# Substitutions in a nanobody against Sphingomonas YdaS

The surface covered by this nanobody was a patch of helices and adjoining loops, with leucine, alanine and glycine at its centre and charged residues around it. It belonged to YdaS, a Cro-superfamily DNA-binding transcriptional regulator from Sphingomonas. Every structure and every change in binding described here was computed, not measured.

Target sequence: MGIETQLDSPLARAVRLAGSQSAFARLVGRSQATVYTWLSQGKLLPAELVLAVEAATGVSRNDLRPDLYPRESAASTAGLEVAR

Starting nanobody: QVQLVESGGALVQPGGSLRLSCAASGFTESIASTRWYRQAPGKEREWVAAILFRLNIPTYEDSVKGRFTISRDDARNTVYLQMNSLKPEDTAVYYCAAHELIRSGGRGSVYEPLHWGQGTQVTVSS

Predicted starting complex, target first:
């Protein structure tokens, strides 16, 4: 029984969608032990994997790494001041 | 409203082949992945294979790699599990399950509820 079934993080959702930690690990080119470490330690998905995981699973980059891909708002585009 | 119906289970000899079908209704445009599980008598249900719908990416449990192939027919809203080189250890009730991918409020939030079929029996015996 994988710990991702007990977690509600965006990473855990992506792992569940892929089927297992091992399947997700193969999808992203990592070891299952690495995926387990991310889940068990509450780590975020590494930045270089975000777009590939979004493409494969549908879990958005904004959920996976909100620190890197914040959702756009009028406040966040204030420096550009163009229509959204 | 969501339904998944498995079919294709049968009695076969070792080395034989079967193709299981998982027909979906009521949610085809929201499915993110469809997967196969199996449960042998007295054992826990185990994951077998999955297909991620966005890029059509198949994934497999190690013991079935090279023998089983998951695929889909979008026109029939059906996912298949082609099982070759069957072994007695493959004897189980096979279930399909599907995750919807529901985005909430346009924010990209994701829910992935899991829906289950009723199962189809596969028996591999000489």
């Amino acid at each position: 029984m994988g710990i991702e079934t007990q977690l509600d993080s965006p990473l855990a959702r992506a792992v569940r969608l892929a089927g297992s930690q091992s399947a997700f690990a193969r999808l992203v080119g990592r070891s299952q032990a690495t995926v387990y470490t991310w889940l068990s330690q509450g780590k975020l998905l590494p930045a270089e994997l975000v777009l590939a995981v979004e493409a494969a699973t549908g879990v958005s980059r904004n959920d996976l790494r909100p620190d890197l891909y914040p959702r756009e708002s009028a406040a966040s585009t204030a420096g550009l001041e163009v229509a959204r | 409203q969501v339904q998944l119906v498995e079919s294709g289970g049968a009695l076969v000899q070792p080395g034989g082949s079967l193709r299981l079908s998982c027909a979906a209704s009521g949610f085809t445009e929201s499915i993110a992945s469809t997967r196969w599980y199996r449960q042998a008598p007295g054992k826990e249900r185990e994951w077998v294979a999955a297909i991620l719908f966005r890029l059509n990416i198949p994934t497999y449990e190690d013991s079935v790699k090279g023998r089983f192939t998951i695929s889909r027919d979008d026109a029939r809203n059906t996912v298949y599990l082609q099982m070759n080189s069957l072994k007695p250890e493959d004897t189980a009730v096979y279930y399909c399950a599907a995750h919807e991918l529901i985005r909430s409020g346009g924010r990209g939030s994701v829910y992935e509820p899991l829906h289950w079929g009723q199962g189809t029996q596969v028996t591999v015996s000489s």

Residues are numbered sequentially along each chain, not by an antibody scheme.

In the starting model, the binder's CDR2 loop laid Leu52, Leu55 and Ile57 across target Leu17, Ala18, Leu27, Ala55, Ala56 and Thr57. From the framework, Trp47 covered target Gly19, Ser20 and Ala23, and Asp62 formed a salt bridge with target Arg26. CDR1 hydrogen-bonded to the target backbone at Arg16 and Leu17, while CDR3 reached target Arg13, Arg16, Leu17, Gly58 and Arg71. Each mutant was made from, and compared with, the current lead: the best design up to that point.

## Val110→Thr

Binder Val110, in CDR3, only grazed target Arg13 and Asp63. With threonine there, the mutant was a far poorer predicted binder and could not be placed reliably on the target. Threonine is close to valine in shape but trades a methyl for a hydroxyl, and such faint original contacts did not explain so large a loss.

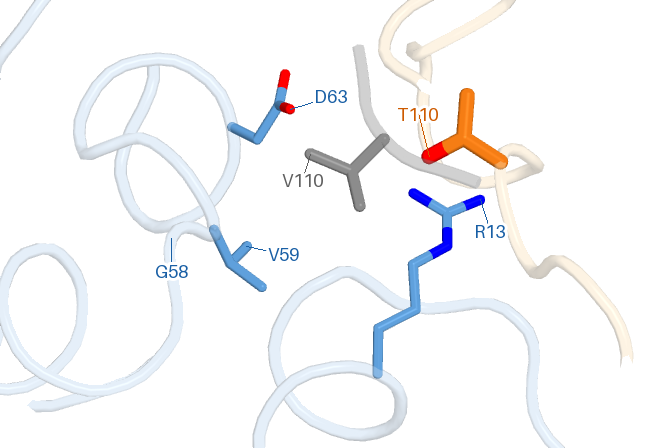
Val110→Thr overlaid on the lead's pose, with the old side chain in gray, the new one in orange, and target Arg13, Gly58, Val59 and Asp63 in blue. Here and below, any dashes link polar atoms that lie close in one sampled model; only those that persist from model to model count as bonds in the text.

## His99→Thr

Binder His99, also in CDR3, rested against target Leu17. Replacing it with threonine was predicted to be strongly deleterious. No dependable model of the complex emerged; the smaller side chain may have supported this version of the loop less well.

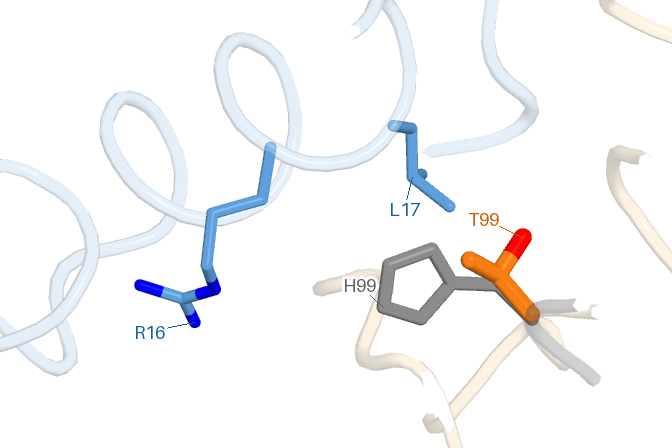
His99→Thr overlaid on the lead's pose, beside target Arg16 and Leu17.

## Ser33→Ala

In CDR1, binder Ser33 hydrogen-bonded to the backbone of target Leu17. The alanine mutant was a poorer predicted binder, and its placement was uncertain. Alanine lacks the hydroxyl needed for that bond, which plausibly mattered in the context of the starting sequence.

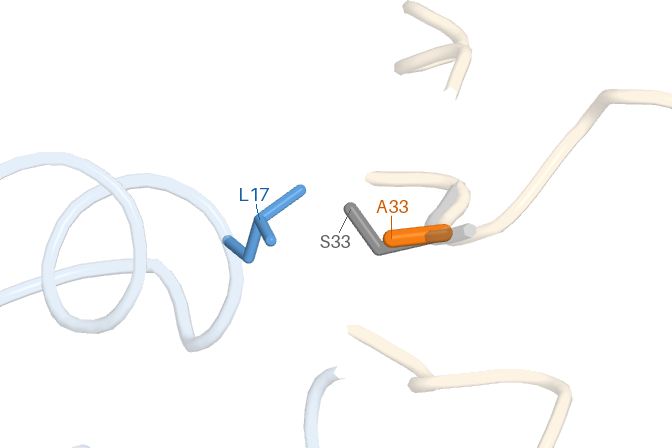
Ser33→Ala overlaid on the lead's pose, next to target Leu17.

## His99→Thr/Arg107→Gly/Val110→Thr

This mutant combined both CDR3 threonines with glycine at binder Arg107, whose backbone hydrogen-bonded to target Arg71. His99 had lain against target Leu17, and Val110 near target Arg13 and Asp63. The combination was a much poorer predicted binder, with no trustworthy pose. Glycine may have loosened the loop, but its effect could not be separated from the others.

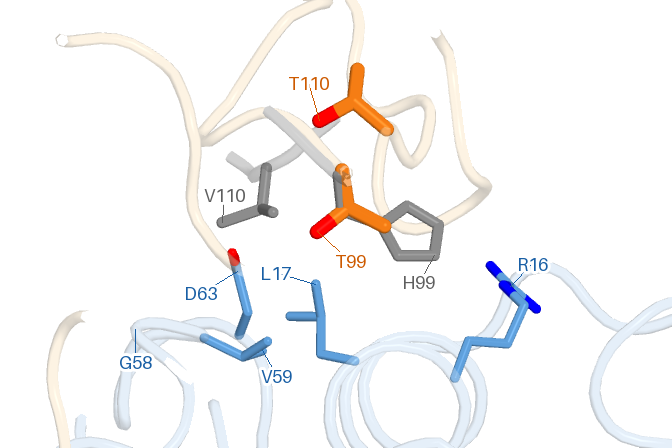
His99→Thr and Val110→Thr overlaid on the lead's pose, with target Arg16, Leu17, Gly58, Val59 and Asp63.

## Ile57→Tyr

Binder Ile57 made nonpolar contact with target Leu27 and Ala56. Tyrosine was predicted to be deleterious, so the starting design remained the current lead. The new contacts could not be established, but a long ring with a polar tip probably suited this site less than a compact aliphatic group.

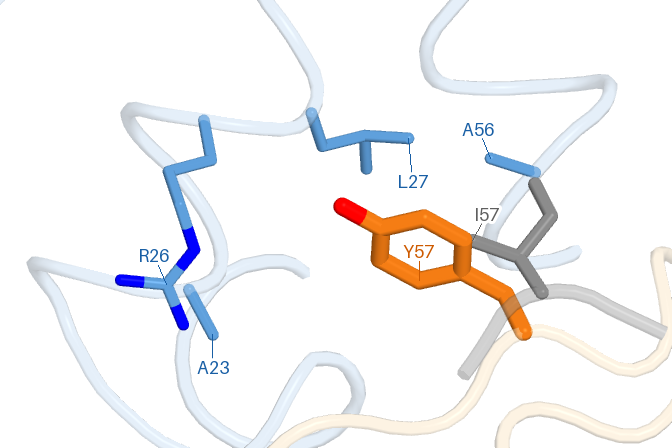
Ile57→Tyr with target Ala23, Arg26, Leu27 and Ala56.

## Pro113→Arg

Binder Pro113, late in CDR3, had no lasting contact with the target. The arginine mutant was a far better predicted binder and became the current lead.

Arg113 made no lasting contact either. Elsewhere, binder His99 now reached target Arg16 and binder Leu101 settled onto target Arg13 and Leu17, while binder Leu55 lost touch with target Ala56. Proline restricts backbone geometry, so replacing it may have let CDR3 seat itself better.

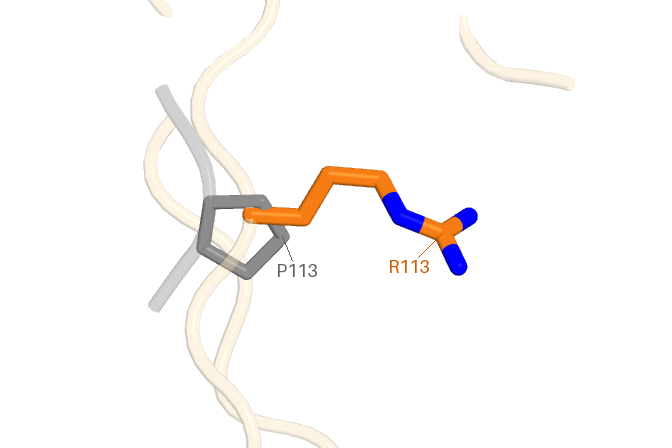
Pro113→Arg, with no target residue near enough to be drawn.

## Ser33→Thr/Arg107→Trp/Gly108→Ile

In the current lead, binder Ser33 merely brushed target Leu17, and binder Arg107 and Gly108 scarcely met target Arg71. Changing them to threonine, tryptophan and isoleucine was predicted to be highly deleterious.

Yet Thr33 lay against target Leu17 and hydrogen-bonded to its backbone, and Trp107 and Ile108 both pressed on target Arg71. Binder Leu55 and Leu101 also picked up target Ala56 and Val59, respectively. These gains did not explain the loss, a reminder that added contact need not improve a design.

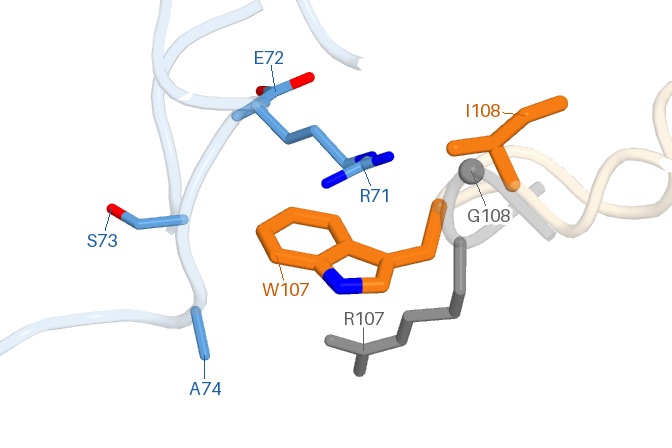
Arg107→Trp and Gly108→Ile with target Arg71, Glu72, Ser73 and Ala74.

## Thr59→His

Binder Thr59, in CDR2, hydrogen-bonded to the backbone of target Ala18 and sat against target Ala23. Histidine gave a far poorer predicted binder whose position on the target was unresolved. An imidazole ring probably could not reproduce a bond made by a short hydroxyl side chain so close to the target's main chain.

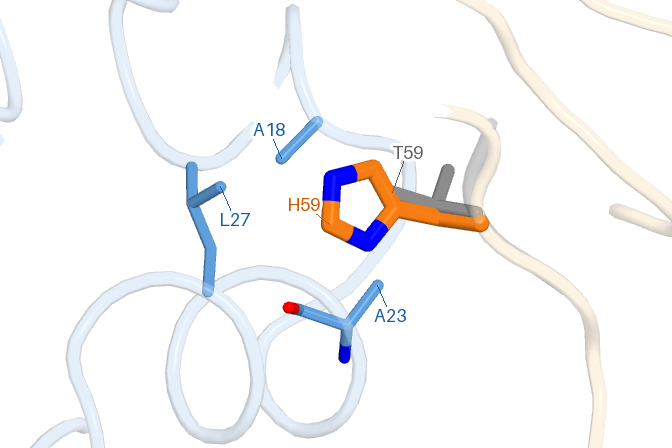
Thr59→His overlaid on the lead's pose, with target Ala18, Ala23 and Leu27.

## Ala32→Tyr

Binder Ala32, in CDR1, made glancing contact with target Leu17 and Thr57. The prediction for tyrosine was strongly deleterious, and no reliable complex was obtained. The space beside this alanine may have been too small for an aromatic ring.

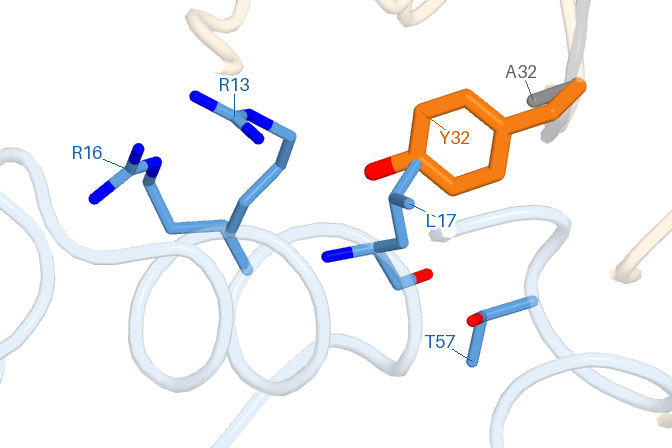
Ala32→Tyr overlaid on the lead's pose, among target Arg13, Arg16, Leu17 and Thr57.

## Glu29→Ser

Binder Glu29, in CDR1, did not touch the target consistently. Serine was predicted to be beneficial and was carried forward with Arg113.

Ser29 likewise stayed off the interface, and binder His99 lost its contact with target Arg16, so the contacts did not account for the gain. An indirect effect of removing a charge or altering the shape of CDR1 was possible.

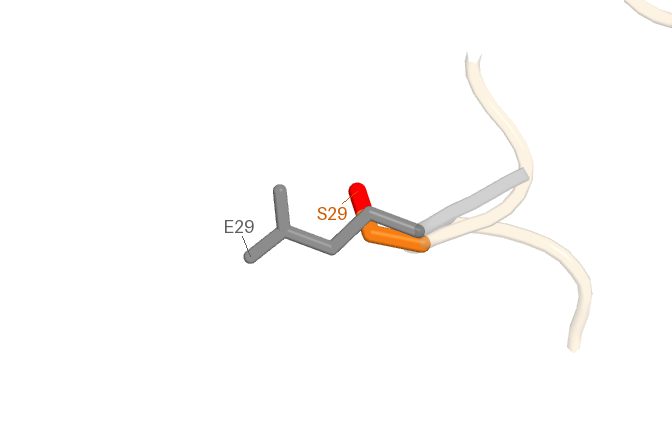
Glu29→Ser, with no target residue close enough to appear.

## Leu55→Trp

Binder Leu55 leaned on target Ala55. The tryptophan mutant was a much poorer predicted binder and had no well-defined pose. Both side chains are hydrophobic, so the likelier difficulty was fitting a broad, rigid indole where CDR2 approached the target helix.

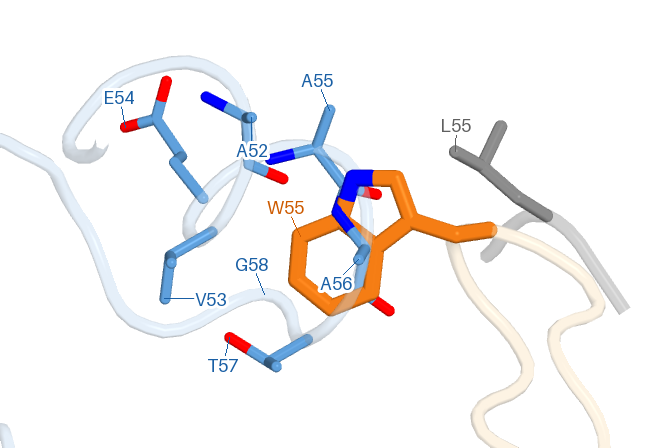
Leu55→Trp overlaid on the lead's pose, along target residues Ala52 to Gly58.

## Thr59→Phe

Binder Thr59 still held the backbone of target Ala18 and touched target Ala23. Phenylalanine in its place was predicted to be severely deleterious.

The ring lay against target Ala23 and Leu27, but the hydrogen bond was gone and the nanobody shifted. Binder Ile57 left target Leu27, binder Val110 left target Arg13, and a salt bridge between binder Arg103 and target Asp63 broke. Together with the histidine result, this suggested that position 59 needed a small hydrogen-bonding side chain.

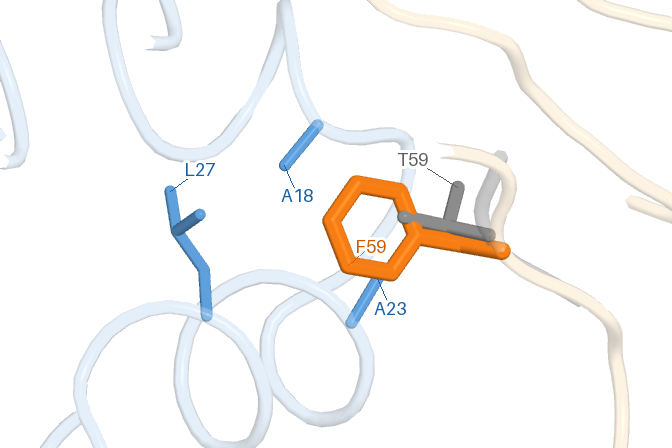
Thr59→Phe with target Ala18, Ala23 and Leu27.

## Ser33→Ala/His99→Thr/Val110→Thr

In the current lead, binder Ser33 and His99 both touched target Leu17, with Ser33 also bonding to its backbone, and binder Val110 rested on target Arg13. With alanine at 33 and threonine at 99 and 110, the mutant was a better predicted binder, and all three substitutions were kept.

Ala33 and Thr99 remained against target Leu17. Thr110 hydrogen-bonded to target Arg13 through its backbone and to target Asp63 through its hydroxyl, a group valine lacks. Binder Leu101 spread onto target Gly58 and Val59, while binder Arg103 lost its salt bridge to target Asp63.

Each substitution had been predicted to be deleterious alone in the starting design. They may have depended on one another, on Arg113 and Ser29, or on both, and none could be credited individually.

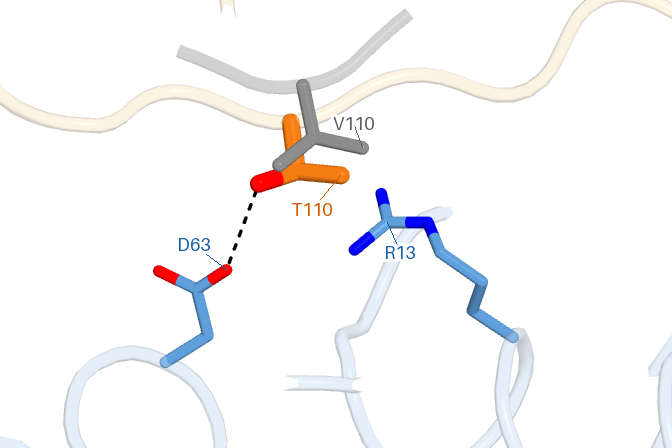
Val110→Thr with target Arg13 and Asp63.

## Leu52→Phe/Leu101→Trp/Gly108→Trp

Binder Leu52 nestled among target Leu17, Ala18, Ala56 and Thr57, and binder Leu101 among target Arg13, Leu17, Gly58 and Val59. The backbone of binder Gly108 hydrogen-bonded to target Arg71. Making all three aromatic produced a far poorer predicted binder that could not be positioned with confidence. Crowding was a plausible cause, though this mutant did not reveal where.

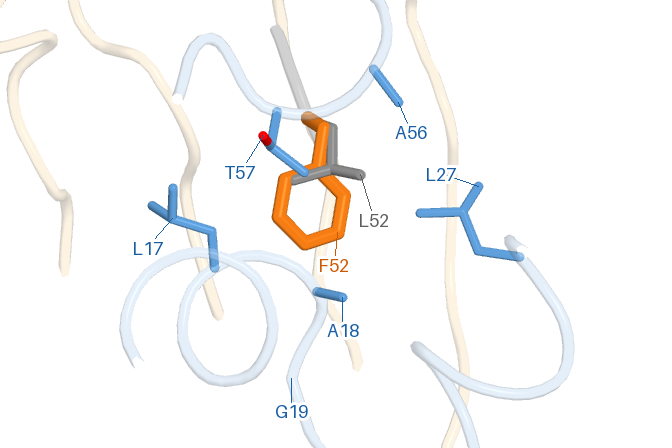
Leu52→Phe from the triple mutant, overlaid on the lead's pose with target Leu17, Ala18, Gly19, Leu27, Ala56 and Thr57.

## Leu52→Phe

Here phenylalanine alone replaced binder Leu52, amid target Leu17, Ala18, Ala56 and Thr57. The substitution was predicted to be strongly deleterious, again without a credible pose. A flat ring probably fitted badly in a space suited to branched leucine. This change sufficed for a large loss, leaving the effects of the two tryptophans unknown.

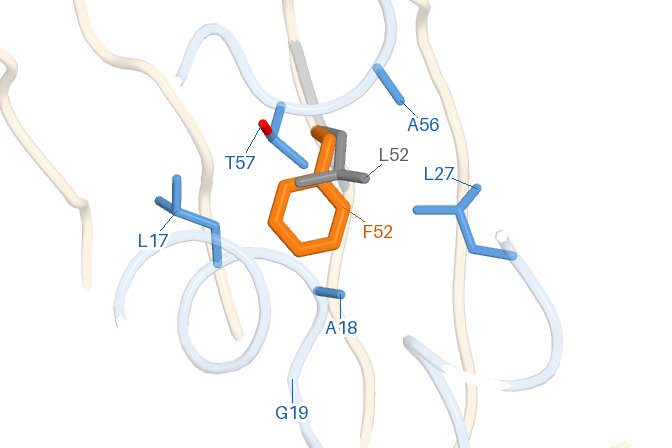
Leu52→Phe alone, overlaid on the lead's pose with target Leu17, Ala18, Gly19, Leu27, Ala56 and Thr57.

## Arg54→Tyr

Binder Arg54, in CDR2, lay over target Gly58. The tyrosine mutant was a poorer predicted binder and was not retained. Tyr54 kept that contact, but binder Leu52 lost target Thr57, suggesting that the ring disturbed how the rest of the loop sat.

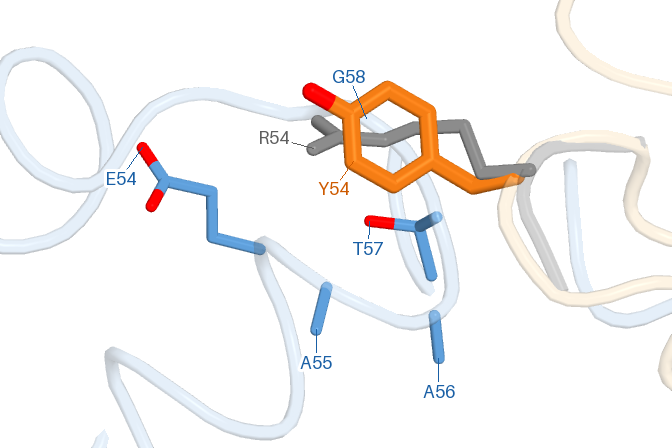
Arg54→Tyr with target Glu54, Ala55, Ala56, Thr57 and Gly58.

## Glu29→Ser/Ser33→Ala/His99→Thr/Val110→Thr/Pro113→Arg

The best design overall carried these five substitutions. It was a far better predicted binder than the starting nanobody, and its interface was modelled with confidence.

Final sequence: QVQLVESGGALVQPGGSLRLSCAASGFTSSIAATRWYRQAPGKEREWVAAILFRLNIPTYEDSVKGRFTISRDDARNTVYLQMNSLKPEDTAVYYCAATELIRSGGRGSTYERLHWGQGTQVTVSS

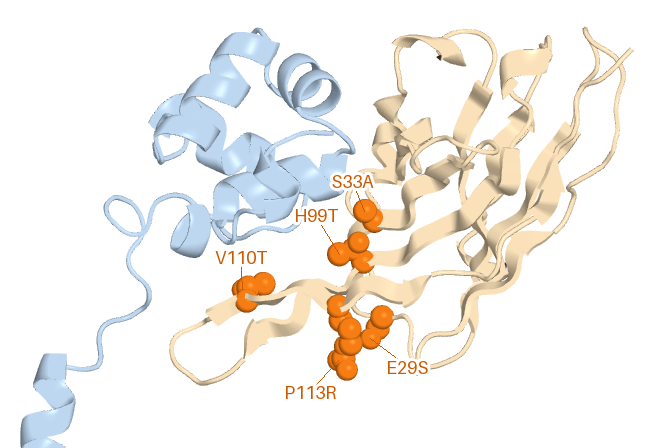
The whole final complex, with the target in pale blue, the binder in pale orange and the side chains that differ from the start as orange spheres.

## What the predictions favored on YdaS

The predictions favored medium-sized aliphatic side chains over the target's nonpolar centre. Binder Leu52, Leu55, Ile57 and Leu101 covered the region around target Leu17, Leu27 and Ala56, and binder Thr59 supplied a short hydrogen bond to the backbone of target Ala18. Small side chains at binder positions 33 and 99, with threonine at 110 facing target Asp63, were favored as a set in a design already carrying Ser29 and Arg113. Those two lay off the interface, yet each had improved predicted binding.

Other contacts persisted without being tested. Binder Trp47 covered target Gly19, Ser20 and Ala23, binder Arg35 held the backbone of target Arg16, and the backbone of binder Tyr60 bonded to target Arg26. Acidic side chains met the surrounding arginines, with binder Asp62 on target Arg26 and binder Glu112 on target Arg13 and Arg16.

The predictions consistently disfavored new aromatic bulk. Rings at binder positions 32, 52, 54, 55, 57 and 59 all lowered predicted binding, as did both combinations that put tryptophan into CDR3. In these models, the surface was best served by compact side chains lying close to its helices.